Interviewer: Which surface of the target does the binder cover? The target is a bacterial polymerase beta nucleotidyltransferase domain-containing protein: MVIMENVHQKIDTMVKRIVSEFHPLKIILFGSHACGSANFDSDVDLLIVMDTKGSKRKQAAKIDASLADRDIPLDLIVVTPQEFEQYQDIAGHILYPAVRQGRVLYENSA

The starting binder is a nanobody, numbered sequentially along its chain: QVQLVESGGGLVQAGGSLRLSCAASGSISRINSAGWYRQAPGKQRELVAAILGDLNPDYADSVKGRFTLSRDNAKNTVYLQMNSLKPEDTAVYYCNVFHGRDYWGQGTQVTVSS

Designer: It covers the target's helix from H8 to S20 and the neighbouring strand from R103 to N108, a mix of charged and hydrophobic side chains. All structures and binding effects here come from computation, not measurement. Each round is compared with the parent, the best design so far.

Interviewer: Tell me whether D54Y+L55Y, in CDR2, affects predicted binding.

Designer: It seems to: predicted binding weakens greatly. In the parent, D54 hydrogen-bonds to the target's R103 and V104, while L55 nestles among its H8, L29, R103 and L105. The tyrosines may be too bulky, but the variant cannot be placed reliably, so the cause is uncertain.

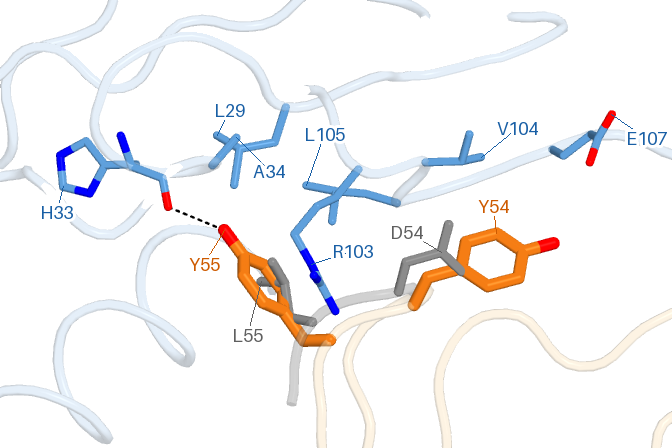
D54Y+L55Y near target L29, R103, V104 and L105, with old side chains gray, new ones orange and target residues blue. Throughout, dashed lines are the polar contacts of just the one model drawn; the text counts only contacts that most of the models share.

Interviewer: Is N32I+D54G predicted to improve on the parent?

Designer: No, it is a predicted step backward. N32, in CDR1, lies against the target's Y106 and hydrogen-bonds to its E107 backbone. Isoleucine has no polar group for that, and glycine removes the side chain that bonds to target V104. Either could matter; the new arrangement is unresolved.

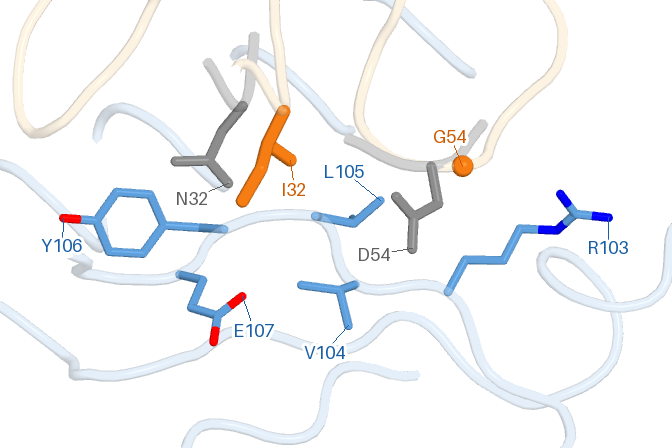
N32I+D54G beside target residues R103 to E107.

Interviewer: Is the G53F+L55Q variant modelled to hold the target more tightly?

Designer: Seemingly not; its modelled grip loosens sharply. G53 only grazes the target's V104 and L105, so a ring may not fit there, and glutamine makes position 55 polar beside the target's leucines. Without a dependable model of the complex, both are guesses.

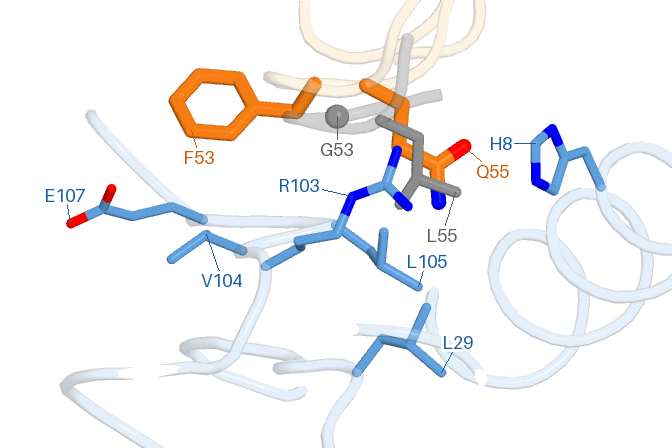
G53F+L55Q with target H8, L29, R103 and L105.

Interviewer: Does D54S+D102N help or hurt?

Designer: It hurts badly in the prediction. Serine shortens the side chain facing target V104, and asparagine removes the charge with which D102, in CDR3, forms a salt bridge to target K16. No clear binding mode emerges to separate the effects.

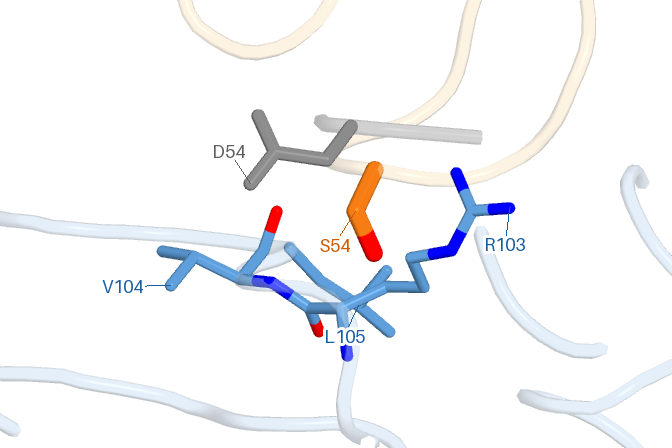
D54S laid onto the parent's pose, near target R103, V104 and L105.

Interviewer: Were the binder to carry F98Y+D102N, how would it fare?

Designer: Likely far worse than the parent. F98 rests on the target's K16 and V19, and tyrosine adds a hydroxyl to that largely nonpolar contact. The charge at 102 is again missing, which makes it a suspect, though the variant's position is uncertain.

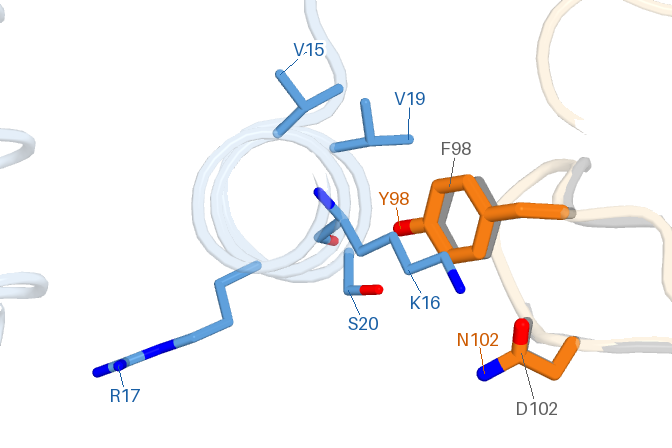
F98Y+D102N laid onto the parent's pose, near target K16, V19 and S20.

Interviewer: Is D58N+D102W expected to bind less well?

Designer: Yes, much weaker binding is predicted. D58, in CDR2, hydrogen-bonds to the target's N6 and H8, which asparagine could in principle still do. Tryptophan cannot form the salt bridge to target K16. That may be the larger loss, but there is no trustworthy geometry to check.

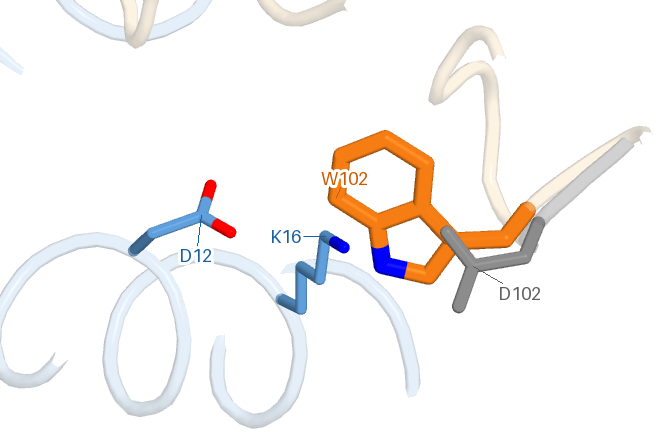
D102W laid onto the parent's pose, near target D12 and K16.

Interviewer: Tell me whether D54E+H99Y affects predicted binding.

Designer: It seems to: predicted binding improves, and this becomes the parent. E54 keeps the acidic charge and the bonds to target V104, though the backbone bond to R103 goes. In CDR3, H99 has no steady contact, whereas Y99 brushes the target from Y106 to S109. The binder's F98 and G100 now engage target Y106, while its S33 loses a hydrogen bond to target D12. CDR3 may sit better against the strand, but neither replacement can be credited alone.

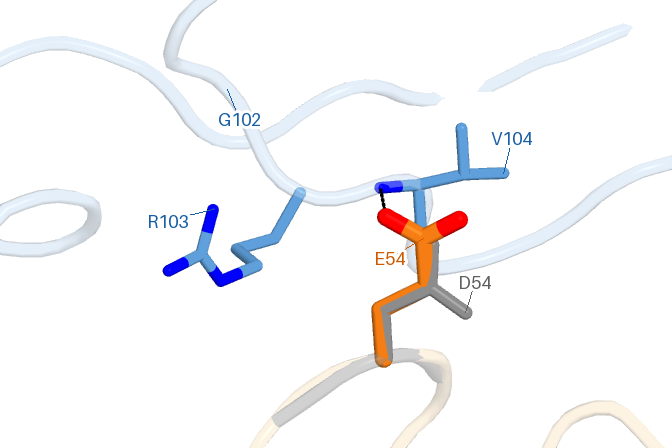
D54E beside target G102, R103 and V104.

Interviewer: Is D58Q+Y99R predicted to be an improvement?

Designer: No, a step backward is predicted. Q58 touches and hydrogen-bonds to target H8 just as D58 does. R99 loses the tyrosine's light contacts, and the binder's G100 loses its backbone bond to target Y106. That points toward position 99, without isolating it.

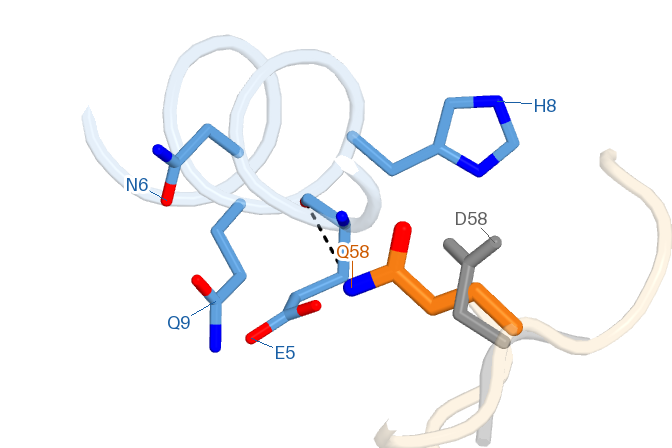
D58Q near target E5, N6, H8 and Q9.

Interviewer: Is the S33L variant modelled to hold on more tightly?

Designer: Seemingly yes, by the prediction, and it becomes the parent. S33, in CDR1, now only skims the target's D12 and L105, while leucine reaches its K16. The binder's L52 also gains contact with target H8, although D58 loses its hydrogen bond there. Leucine probably suits the long hydrocarbon stem of the lysine.

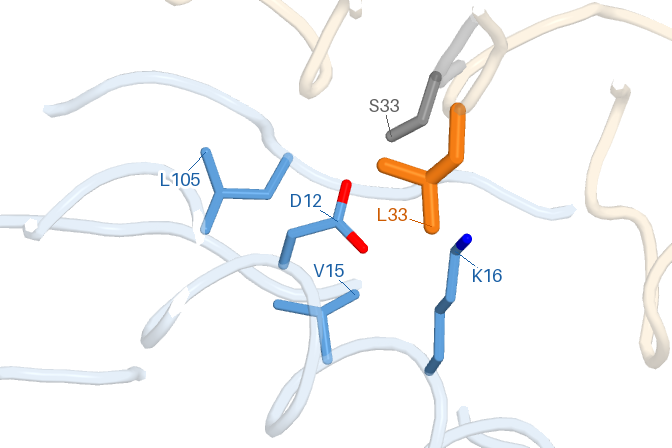
S33L among target D12, V15, K16 and L105.

Interviewer: Does S29G help or hurt?

Designer: Neither, as modelled, so the parent stays. S29, in CDR1, hydrogen-bonds to the backbone of target S109, which glycine merely brushes. A bond near the target's chain end, probably exposed to water, may be worth little.

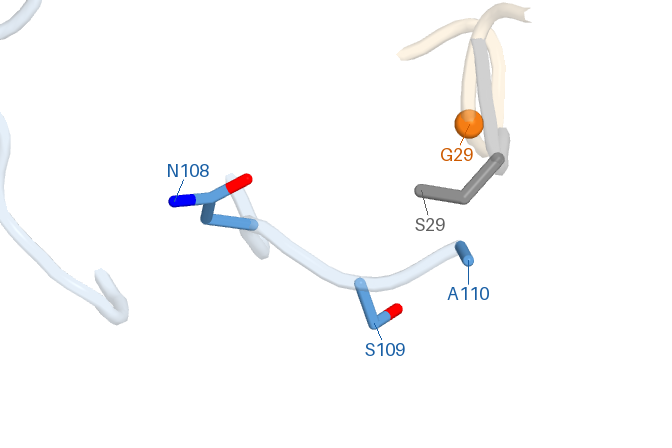
S29G near target N108, S109 and A110.

Interviewer: Were the binder to carry R30Y+E54W, how would it fare?

Designer: Likely far worse. R30, in CDR1, starts out salt-bridged to target E107 but is only loosely in touch in this parent. E54 is closely engaged with target R103 and V104, so trading its acid for a bulky ring is the likelier problem, though the variant finds no convincing placement.

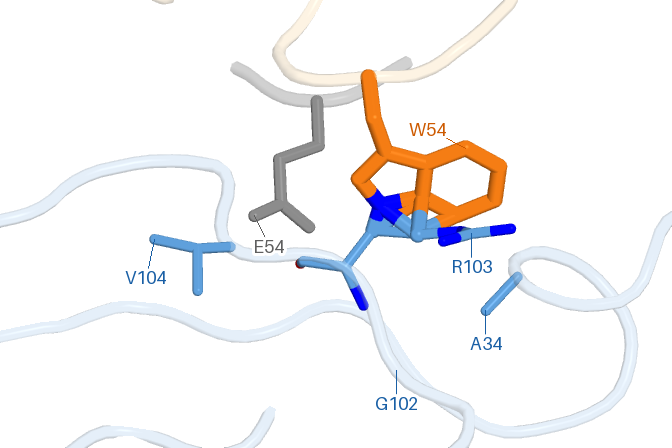
E54W near target A34, G102, R103 and V104.

Interviewer: Would L55A be expected to bind less well?

Designer: Yes, far weaker binding is predicted. Leucine fills the space among the target's H8, L29, R103 and L105; alanine keeps only a faint touch on L105. This single replacement suggests that filling that hydrophobic pocket is central to the interface.

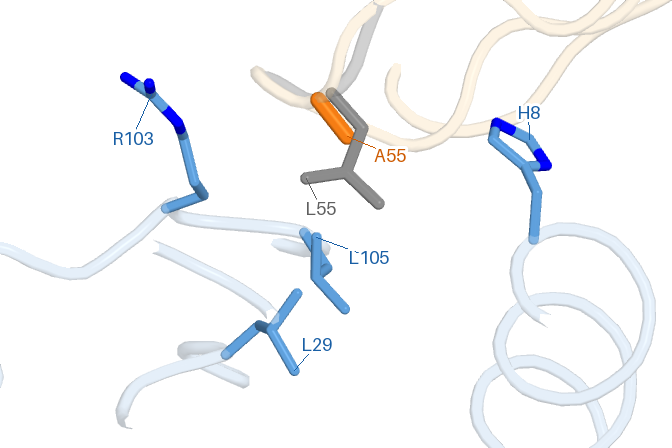
L55A among target H8, L29, R103 and L105.

Interviewer: Tell me whether N32I by itself affects predicted binding.

Designer: It seems to: predicted binding weakens greatly. The variant's orientation is unclear, but isoleucine cannot supply asparagine's hydrogen bond to the target's E107 backbone. Its branching close to the main chain may also fit poorly beside target Y106.

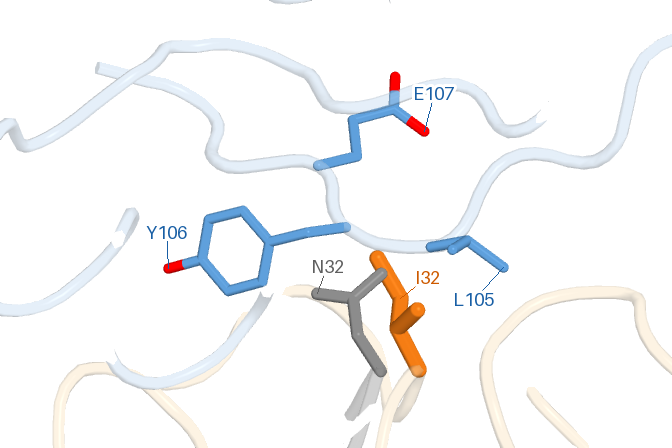
N32I beside target L105, Y106 and E107.

Interviewer: Is S29G+N32Y predicted to improve on the parent?

Designer: Yes, an improvement is predicted, and both replacements carry forward. Where N32 meets only the target's Y106 and E107, tyrosine lies along V104 to E107 and still hydrogen-bonds to E107. G29 again gives up the bond to target S109. Since S29G alone is about neutral on the same parent, the gain probably comes from tyrosine, which offers both a broad surface and a polar tip.

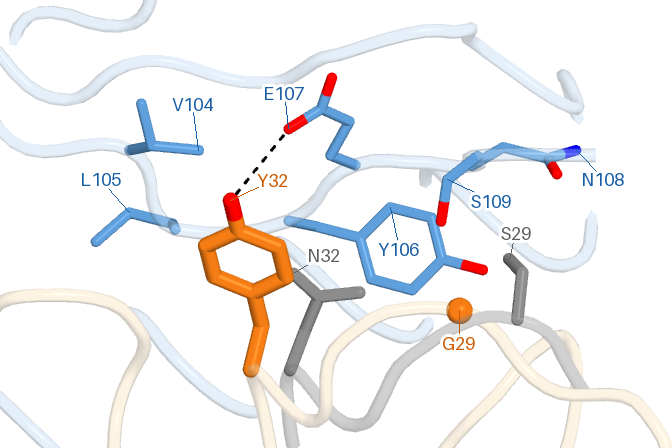
S29G+N32Y along target residues V104 to S109.

Interviewer: Is the Y32R+D102G variant modelled to hold on more tightly?

Designer: Seemingly not; its predicted grip loosens drastically. The ring lying along the target's strand is gone, as is the acid paired with target K16. The modelling does not settle on a complex, so this round cannot apportion the loss.

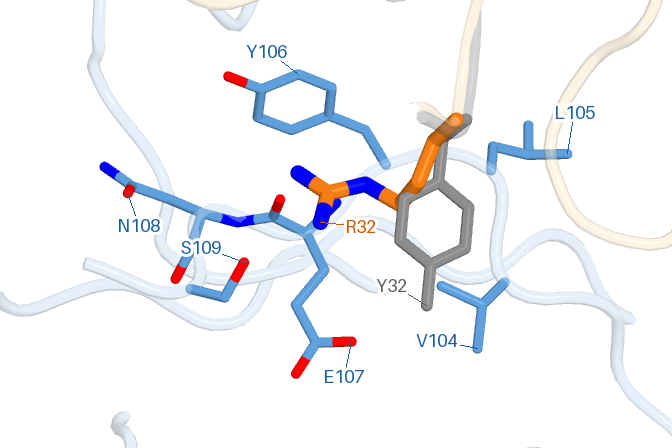
Y32R laid onto the parent's pose, near target residues V104 to S109.

Interviewer: Does Y32R alone help or hurt?

Designer: It hurts in the prediction, though less severely. Arginine forms a salt bridge with target E107 and still touches V104 and Y106, but no longer L105. The binder's E54 regains its backbone bond to target R103. Those gains apparently cannot replace the ring's coverage. The steeper fall with D102G added suggests that D102 matters in its own right.

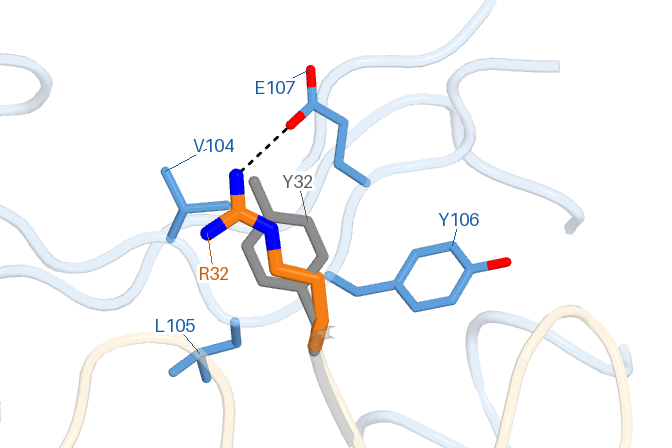
Y32R beside target V104, L105, Y106 and E107.

Interviewer: Were the binder to carry L52T+G53A, how would it fare?

Designer: Likely far worse than the parent. L52 contacts the target's H8, I11, D12 and L105, whereas threonine only grazes H8 and D12. A53 gains contact with target L105, and the binder's L33 and Y99 pick up target D12 and S109, but E54 loses its bonds to V104 and its contact with R103. Lost hydrophobic bulk, a methyl nudging CDR2 off the strand, or both could be responsible.

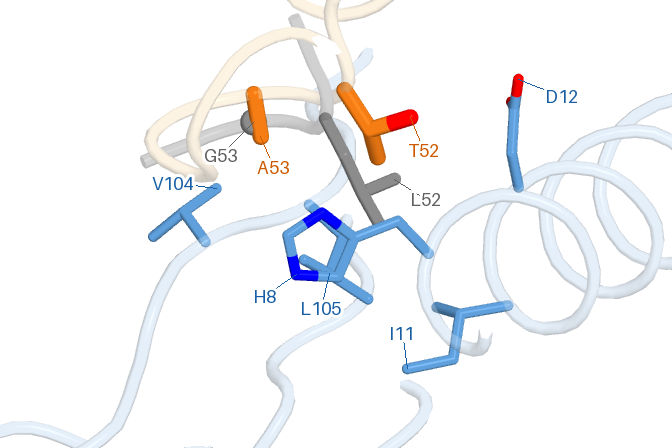
L52T+G53A near target H8, I11, D12, V104 and L105.

Interviewer: Which design comes out best overall?

Designer: The one carrying S29G+N32Y+S33L+D54E+H99Y, predicted to bind far better than the start, with a confidently modelled interface: QVQLVESGGGLVQAGGSLRLSCAASGSIGRIYLAGWYRQAPGKQRELVAAILGELNPDYADSVKGRFTLSRDNAKNTVYLQMNSLKPEDTAVYYCNVFYGRDYWGQGTQVTVSS

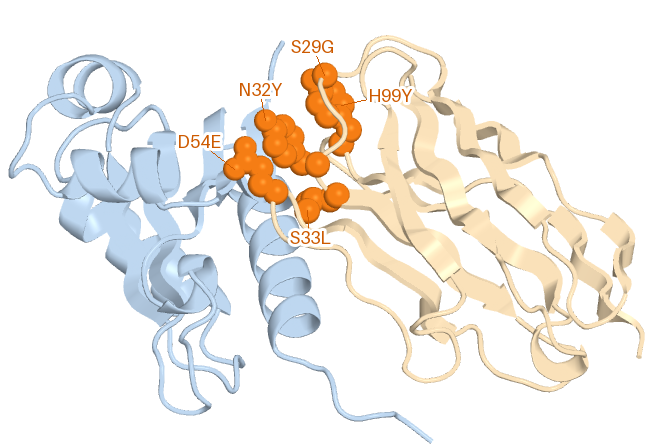
The whole final complex, with the target pale blue, the binder pale orange and side chains that differ from the start as orange spheres.

Interviewer: What does this target want from a binder?

Designer: The predictions favor hydrophobic filling between its helix and strand, edged by polar contacts. Binder L55 occupies the pocket at target L29 and L105, with L52 nearby against I11. Along the strand, they favor tyrosine at binder position 32 and an acid at 54 bonding to the target's V104 backbone. In the best design, binder Y99 also hydrogen-bonds to target N108, and G100 to Y106. On the helix, target K16 is met by the binder's L33 and F98, with D102 supplying the opposite charge. Position 29 accepts serine or glycine.

They disfavor shrinking L55, or putting isoleucine or arginine at 32. From paired replacements, and so less certainly, they also argue against removing the acid at 54 or 102, enlarging G53, or making 52 or 55 polar.